# Designing a nanobody against a DUF952 protein

The target is a DUF952 domain-containing protein from Alphaproteobacteria, possibly one domain of it. The binder is a 119-residue nanobody, numbered sequentially rather than by an antibody scheme.

Target sequence: MRTIYKICDAAAWRDAERAAVYRGSADDARDGFIHFSTAPQLAGTLARHYAGKADLKLIAVDAAALGDRLRWEPSRGGELFPHLYGELPISAVTGVHDLATRPDGSHLVPELAP

Starting nanobody: QVQLVESGGGLVQAGGSLRLSCGASGTTSNIRPMGWYRQASGKQRELVASIYRSGNTYYADSVKGRFTISRDNAKNTVYLQMNSLKPEDTAVYYCKAISATVTTLEDYWGQGTQVTVSS

Backbone model:
């Protein structure tokens, strides 16, 4: 029902596909959970953390497939963000998109489910 | 198994300061975020501040600028420095920790410590 999104390096995603599981970024490992965004949160996440970065994938995930390990916790701005306390099985992925960059380094976000 | 013990509560005059501590013991290597919640009489428990292992923090709007959360990962201890206290800060303050392994995900709560701010 509700789709959440992970932004990750294309190389990291290729590794995850081979392993059938995505274990998160270095930042995720430091916090102890995988950081996700909702569709409305993506523009802010990209601007704050990914400006100018190329070769990114946008990974769509069914939040319901993640069960109780997905927690909605306040973060920057007091807004709730989805945090997965565990690994992301590839079987929960509903789509994979390339994030194209504009000449100014910003990203073209594809049309996303709400 | 994780046990959380709060300390530092008490009675203080409006405008005063208190520093709360929450020590974690037991199997602490799997503790991820820690935070402080409070519950005023007759109200729902609310999140006050949280801190992640990275040091990133969140504050409720009602305490932003007055309260500071900090964490000593080596001691598994979280602190809440409360300045410029107001009567509306009166509540029982609870420490919370989330512990996660490959097979488990558990919330742990302390027993609470009373903070009373007199006018």
């Amino acid at each position: 029902m509700r789709t959440i999104y992970k932004i990750c390096d294309a190389a990291a995603w290729r590794d995850a596909e081979r392993a059938a599981v995505y274990r998160g970024s270095a930042d995720d490992a430091r916090d102890g959970f995988i950081h996700f965004s909702t569709a409305p949160q993506l523009a802010g996440t990209l601007a704050r953390h990914y400006a100018g970065k190329a070769d990114l994938k946008l990974i769509a995930v069914d939040a319901a497939a993640l069960g109780d390990r997905l927690r909605w916790e306040p973060s920057r701005g007091g807004e709730l963000f989805p945090h997965l306390y565990g690994e992301l099985p590839i079987s929960a992925v509903t789509g994979v998109h390339d994030l194209a960059t504009r000449p100014d380094g910003s990203h073209l976000v594809p049309e996303l489910a709400p | 198994q994780v046990q959380l013990v709060e300390s530092g509560g008490g009675l203080v005059q409006a405008g005063g300061s208190l520093r709360l501590s929450c020590g974690a013991s037991g199997t602490t290597s799997n503790i991820r975020p820690m935070g402080w919640y409070r519950q005023a009489s007759g109200k729902q428990r609310e999140l006050v501040a949280s801190i992640y292992r990275s040091g990133n923090t969140y504050y409720a709007d009602s305490v932003k600028g007055r309260f500071t959360i900090s964490r000593d990962n080596a001691k598994n201890t979280v602190y809440l420095q409360m300045n410029s206290l107001k009567p509306e800060d009166t509540a029982v303050y609870y420490c919370k920790a989330i512990s996660a392994t490959v097979t488990t995900l558990e919330d742990y709560w302390g027993q609470g410590t009373q903070v009373t701010v007199s006018s």

The target's site includes a helical stretch (Ala29 to Asp31), strand residues (Arg71, Glu73, Pro74) and loop residues (Gly32, Phe33, Arg69, Tyr85, Glu87). All structures and outcomes here are computed predictions, untested by experiment.

## 1. R53V and L105F

The binder's Arg53 (CDR2) hydrogen-bonds to the backbone of target Ala29 and Arg30. Its Leu105 (CDR3) rests against target Arg69, Arg71 and Tyr85. Is this design predicted to outperform the starting one?

Result: No, it underperforms, with no reliable pose. Valine cannot make those side-chain bonds and phenylalanine may crowd its neighbours, but the effects cannot be separated.

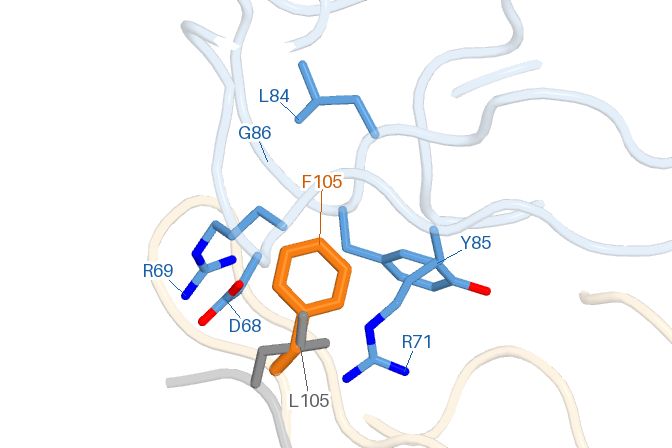
L105F, laid onto the earlier pose near Arg69, Arg71 and Tyr85, with the old side chain gray, the new orange and target residues blue. Only one of the repeated predictions is pictured each time, with dashes for its possible hydrogen bonds; the discussion ignores those that don't recur across predictions.

## 2. R53V and T101E

The same Arg53 edit accompanies one at CDR3's Thr101, whose backbone bonds to target Arg69. Could they tighten the predicted hold?

Result: No, the hold is looser and the placement uncertain. Suspicion falls on the recurring Val53, though it is never tested alone.

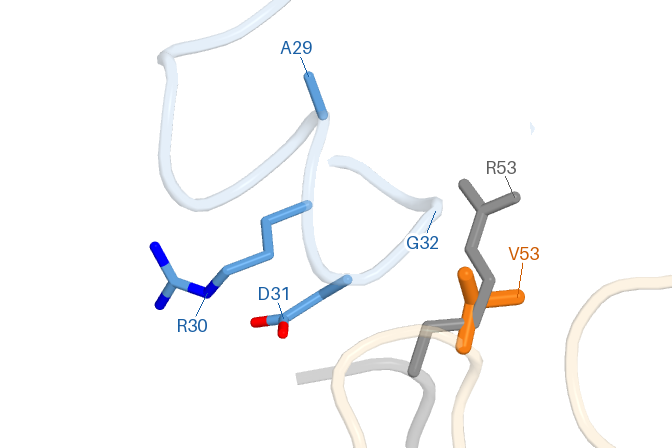
R53V beside target Ala29 to Gly32.

## 3. R32Y and P33S

In CDR1, Arg32 bonds to the backbone of target Gly32, and both it and Pro33 touch target Tyr85. Does this design improve predicted binding?

Result: No, it is a regression, without a dependable pose. A ring may fit poorly in place of a flexible cation, or serine may loosen the loop.

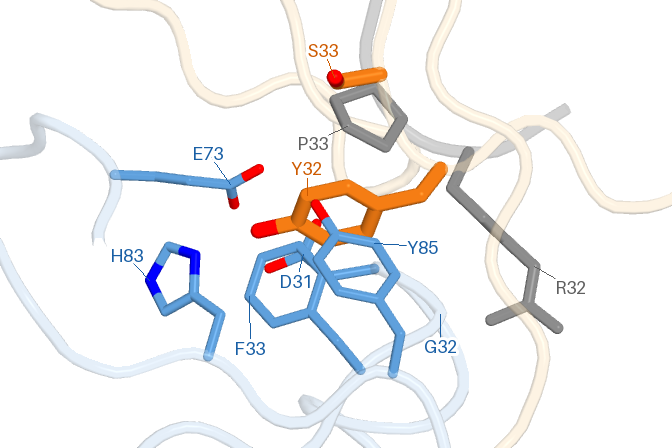
R32Y and P33S, laid onto the earlier pose near target Gly32 and Tyr85.

## 4. P33R and L105I

The binder's Pro33 and Leu105 both lean on target Tyr85. Do these edits leave the target bound more firmly in the model?

Result: Yes, more firmly, and both carry forward. Arg33 forms a salt bridge with target Glu73, while Ile105 keeps leucine's contacts and adds target Asp68. The binder's Ser54 trades a backbone bond to Asp31 for one to Arg30, and its Thr101 and Thr104 lose theirs to Arg69. The new charge pair plausibly helps, though neither edit is isolated.

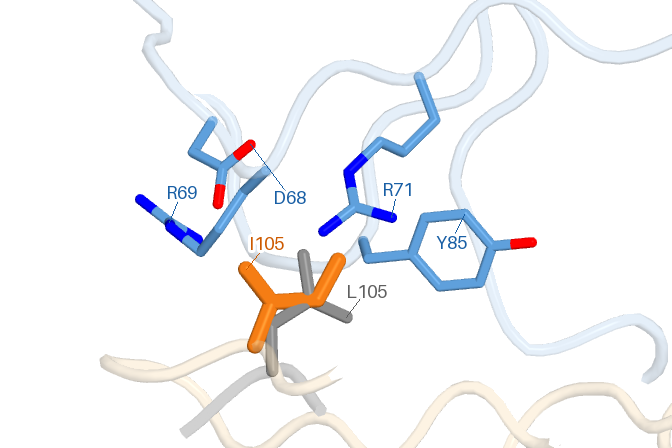
L105I among target Asp68, Arg69, Arg71 and Tyr85.

## 5. Y52V and I98D

Tyr52 (CDR2) lies against target Phe33, and Ile98 (CDR3) against target Tyr85. Does the binder become less sticky in the prediction?

Result: Yes, much less sticky, with no clear pose. Valine may be too short, and burying aspartate against an aromatic ring is probably costly.

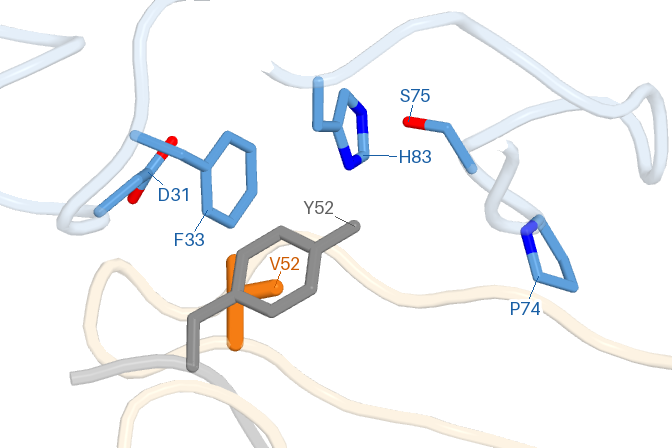
Y52V near target Asp31, Phe33 and His83.

## 6. R33A and I98V

The binder's Arg33 pairs with target Glu73, and its Ile98 touches Tyr85. Is this design predicted to outperform the best design so far?

Result: No, it underperforms. Val98 still meets Tyr85, but Ala33 only grazes that ring and has no bridge to Glu73, the likelier cause.

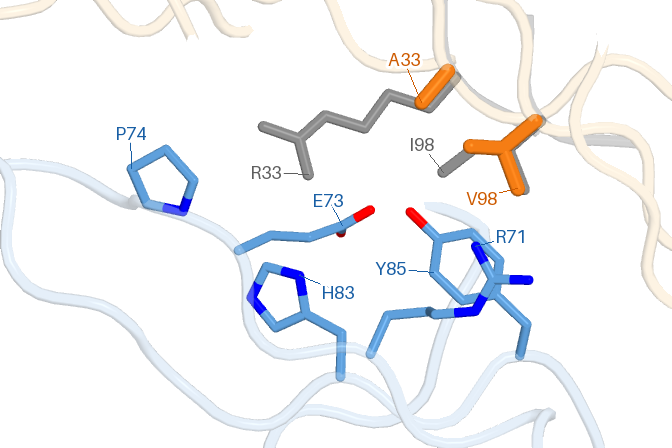
I98V and R33A near target Glu73 and Tyr85.

## 7. R32K and R33F

The binder's Arg32 contacts target Gly32 and Tyr85, next to Arg33's salt bridge. Could these edits tighten the modelled hold?

Result: No, it is far looser, and no trustworthy pose emerges. Lysine preserves a charge, whereas phenylalanine cannot pair with Glu73, which may matter more.

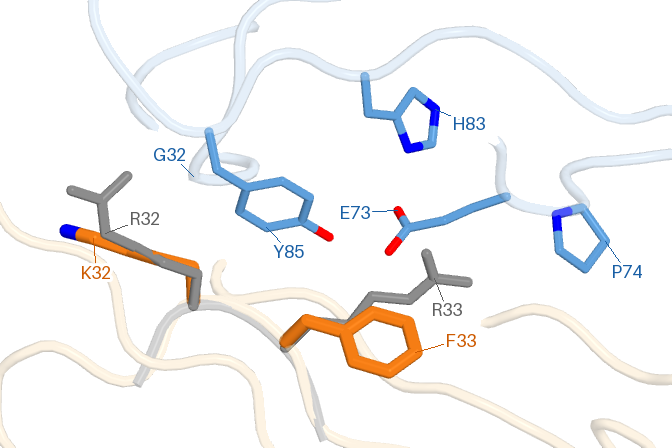
R32K and R33F near target Gly32, Glu73 and Tyr85.

## 8. R32F and Y52F

The binder's Arg32 bonds to target Gly32, and its Tyr52 touches target Phe33. Do two phenylalanines improve predicted binding?

Result: No, this is a large regression, with the pose unresolved. Position 52 loses only a hydroxyl, so a second ring at 32 is the stronger suspect.

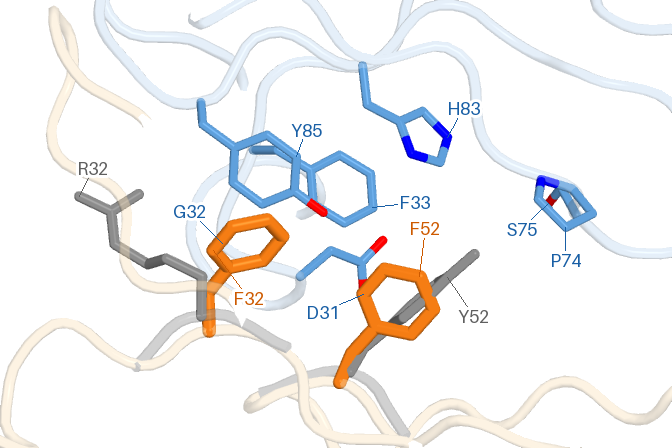
Y52F and R32F, laid onto the earlier pose near target Gly32, Phe33 and Tyr85.

## 9. A100G and D107L

In CDR3, Ala100 touches target Tyr85 and Asp107 forms a salt bridge with target Arg71. Is the target predicted to be bound more firmly?

Result: No, far less firmly, and the binder's position is uncertain. Leucine probably leaves Arg71 without a counter-charge, and glycine may slacken the loop.

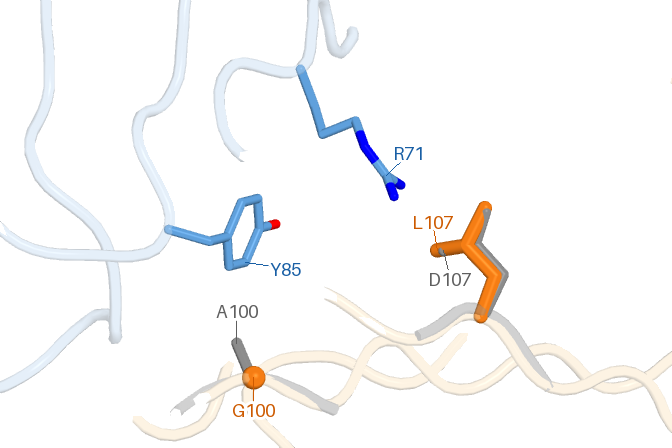
D107L and A100G, laid onto the earlier pose near target Arg71 and Tyr85.

## 10. S99W and T104V

In CDR3, Ser99 has no lasting contact and Thr104 just brushes target Arg69. Does predicted stickiness fall?

Result: No, it is about equal, and neither edit is kept. The binder's Ala100 loses touch with Tyr85. Neither new side chain steadily engages the target, probably explaining the indifference.

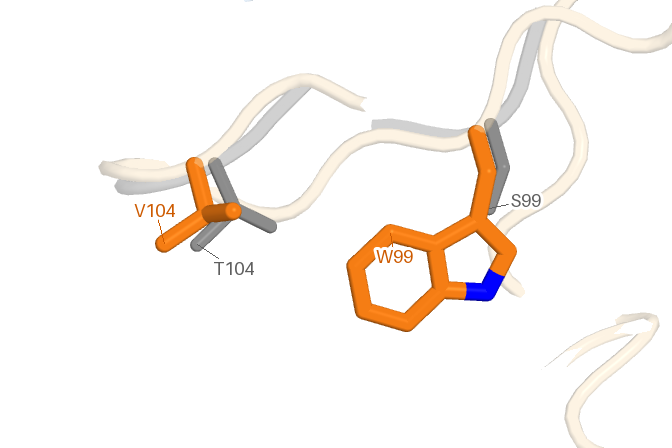
T104V and S99W, with no target residue close enough to draw.

## 11. S54I and D107S

Ser54 (CDR2) hydrogen-bonds to target Arg30 and Asp31, while the binder's Asp107 pairs with Arg71. Is this design predicted to outperform the best design so far?

Result: No, it underperforms badly and lacks a credible pose. Losing the hydroxyl, the charge or both could be responsible.

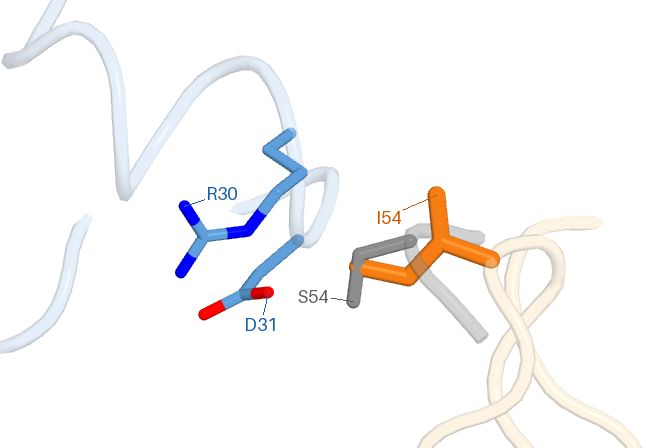
S54I beside target Arg30 and Asp31.

## 12. R32K and V102T

The binder's Arg32 contacts target Gly32 and Tyr85, and Val102 (CDR3) rests on target Glu87. Could these edits tighten the predicted hold?

Result: Yes, it is tighter, and both carry forward. Lys32 keeps the packing but drops the hydrogen bond to Gly32. Thr102 still touches Glu87 and makes backbone bonds to it and Arg69, perhaps anchoring CDR3. Lysine's acceptance here also points to Phe33 as the binder's problem in design 7.

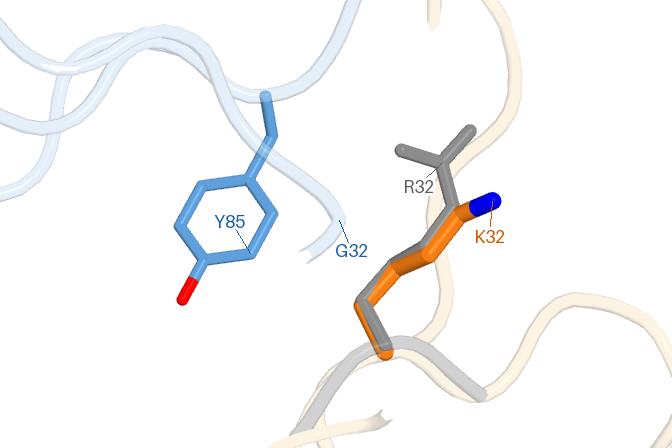
R32K beside target Gly32 and Tyr85.

## 13. K32R and R33K

The binder's Lys32 lies against target Gly32 and Tyr85, and its Arg33 pairs with Glu73. Does swapping them improve predicted binding?

Result: No, it is about the same, and the swap is not kept. Arg32 regains its hydrogen bond and Lys33 preserves the salt bridge, suggesting either cation can serve.

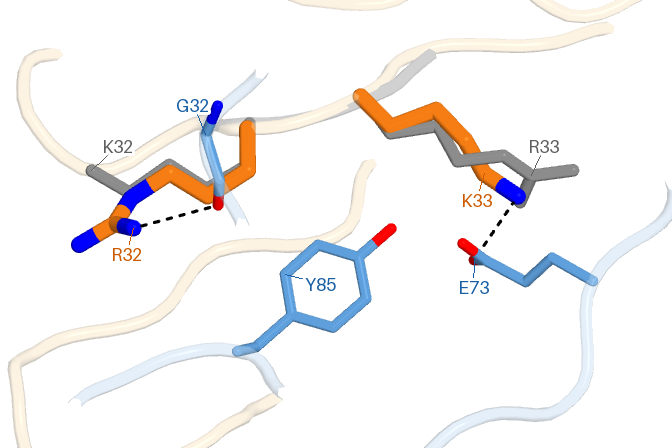
K32R and R33K near target Gly32, Glu73 and Tyr85.

## 14. S54G and I98Y

The binder's Ser54 bonds to target Arg30 and Asp31, and its Ile98 meets Tyr85. Does the model now bind the target more firmly?

Result: No, far less firmly, with no settled pose. Glycine lacks the hydroxyl that bonds to Asp31, and tyrosine may be too bulky for position 98.

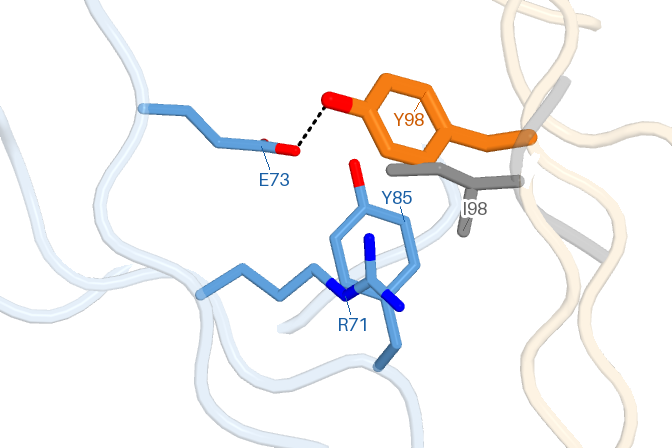
I98Y near target Arg71, Glu73 and Tyr85.

## 15. Y52D and D107S

The binder's Tyr52 touches target Phe33, and its Asp107 pairs with Arg71. Is this design predicted to be less sticky?

Result: Yes, much less, and it cannot be placed reliably. Asp52 may be repelled by target Asp31, while Ser107 again forfeits the salt bridge.

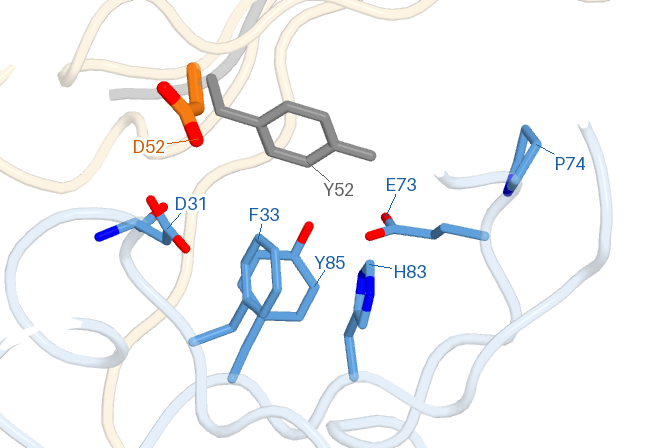
Y52D, laid onto the earlier pose near target Asp31 and Phe33.

## 16. Y52I and R53I

The binder's Tyr52 touches target Phe33, while its Arg53 now only skims Arg30 and Asp31. Is this design predicted to outperform the best design so far?

Result: Yes, by a wide margin, and both edits are kept. Ile52 packs against target Asp31 and Phe33, and Ile53 against Arg30, Asp31 and Gly32. The binder's Arg33 gains a hydrogen bond to Tyr85, and its Tyr58 reaches Ser75.

Close nonpolar packing seems to suit this patch. Valine at either position fared poorly, perhaps from shorter reach or different accompanying edits, and neither isoleucine can be credited alone.

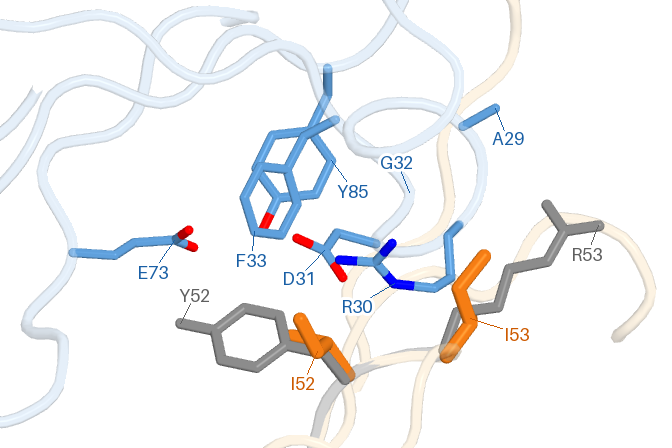
Y52I and R53I beside target Arg30, Asp31, Gly32 and Phe33.

## What this target wants

Design 16 is the overall best, with a confidently modelled interface and far better predicted binding than the start. It carries R32K, P33R, Y52I, R53I, V102T and L105I.

Final nanobody: QVQLVESGGGLVQAGGSLRLSCGASGTTSNIKRMGWYRQASGKQRELVASIIISGNTYYADSVKGRFTISRDNAKNTVYLQMNSLKPEDTAVYYCKAISATTTTIEDYWGQGTQVTVSS

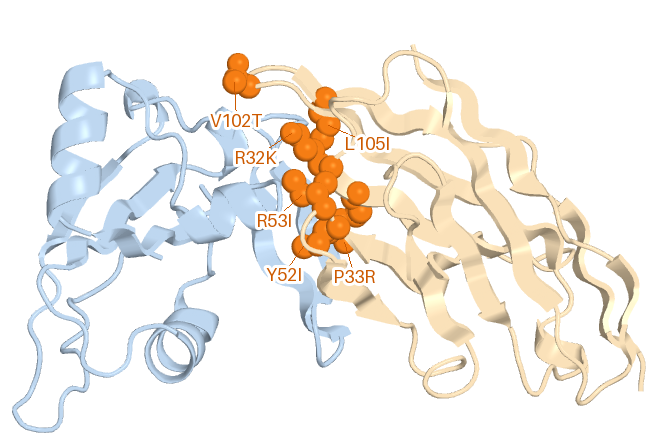
The final complex, with the target pale blue, the binder pale orange and side chains differing from the start as orange spheres.

The predictions favor complementary charges: arginine or lysine at binder position 33 for target Glu73, and aspartate at 107 for target Arg71. Around target Tyr85, they favor lysine or arginine at 32 and isoleucine at 98 and 105. Along target Arg30 to Phe33, they favor isoleucines at 52 and 53 beside a hydrogen-bonding Ser54. Threonine at 102 suits the contact with target Arg69 and Glu87, while positions 99 and 104 appear tolerant.

Since every edit comes paired, the cautions are inferences. The predictions argue against aromatic rings at binder positions 32, 33 and 98, aspartate at 52 or 98, replacing Ser54, and giving up either salt bridge.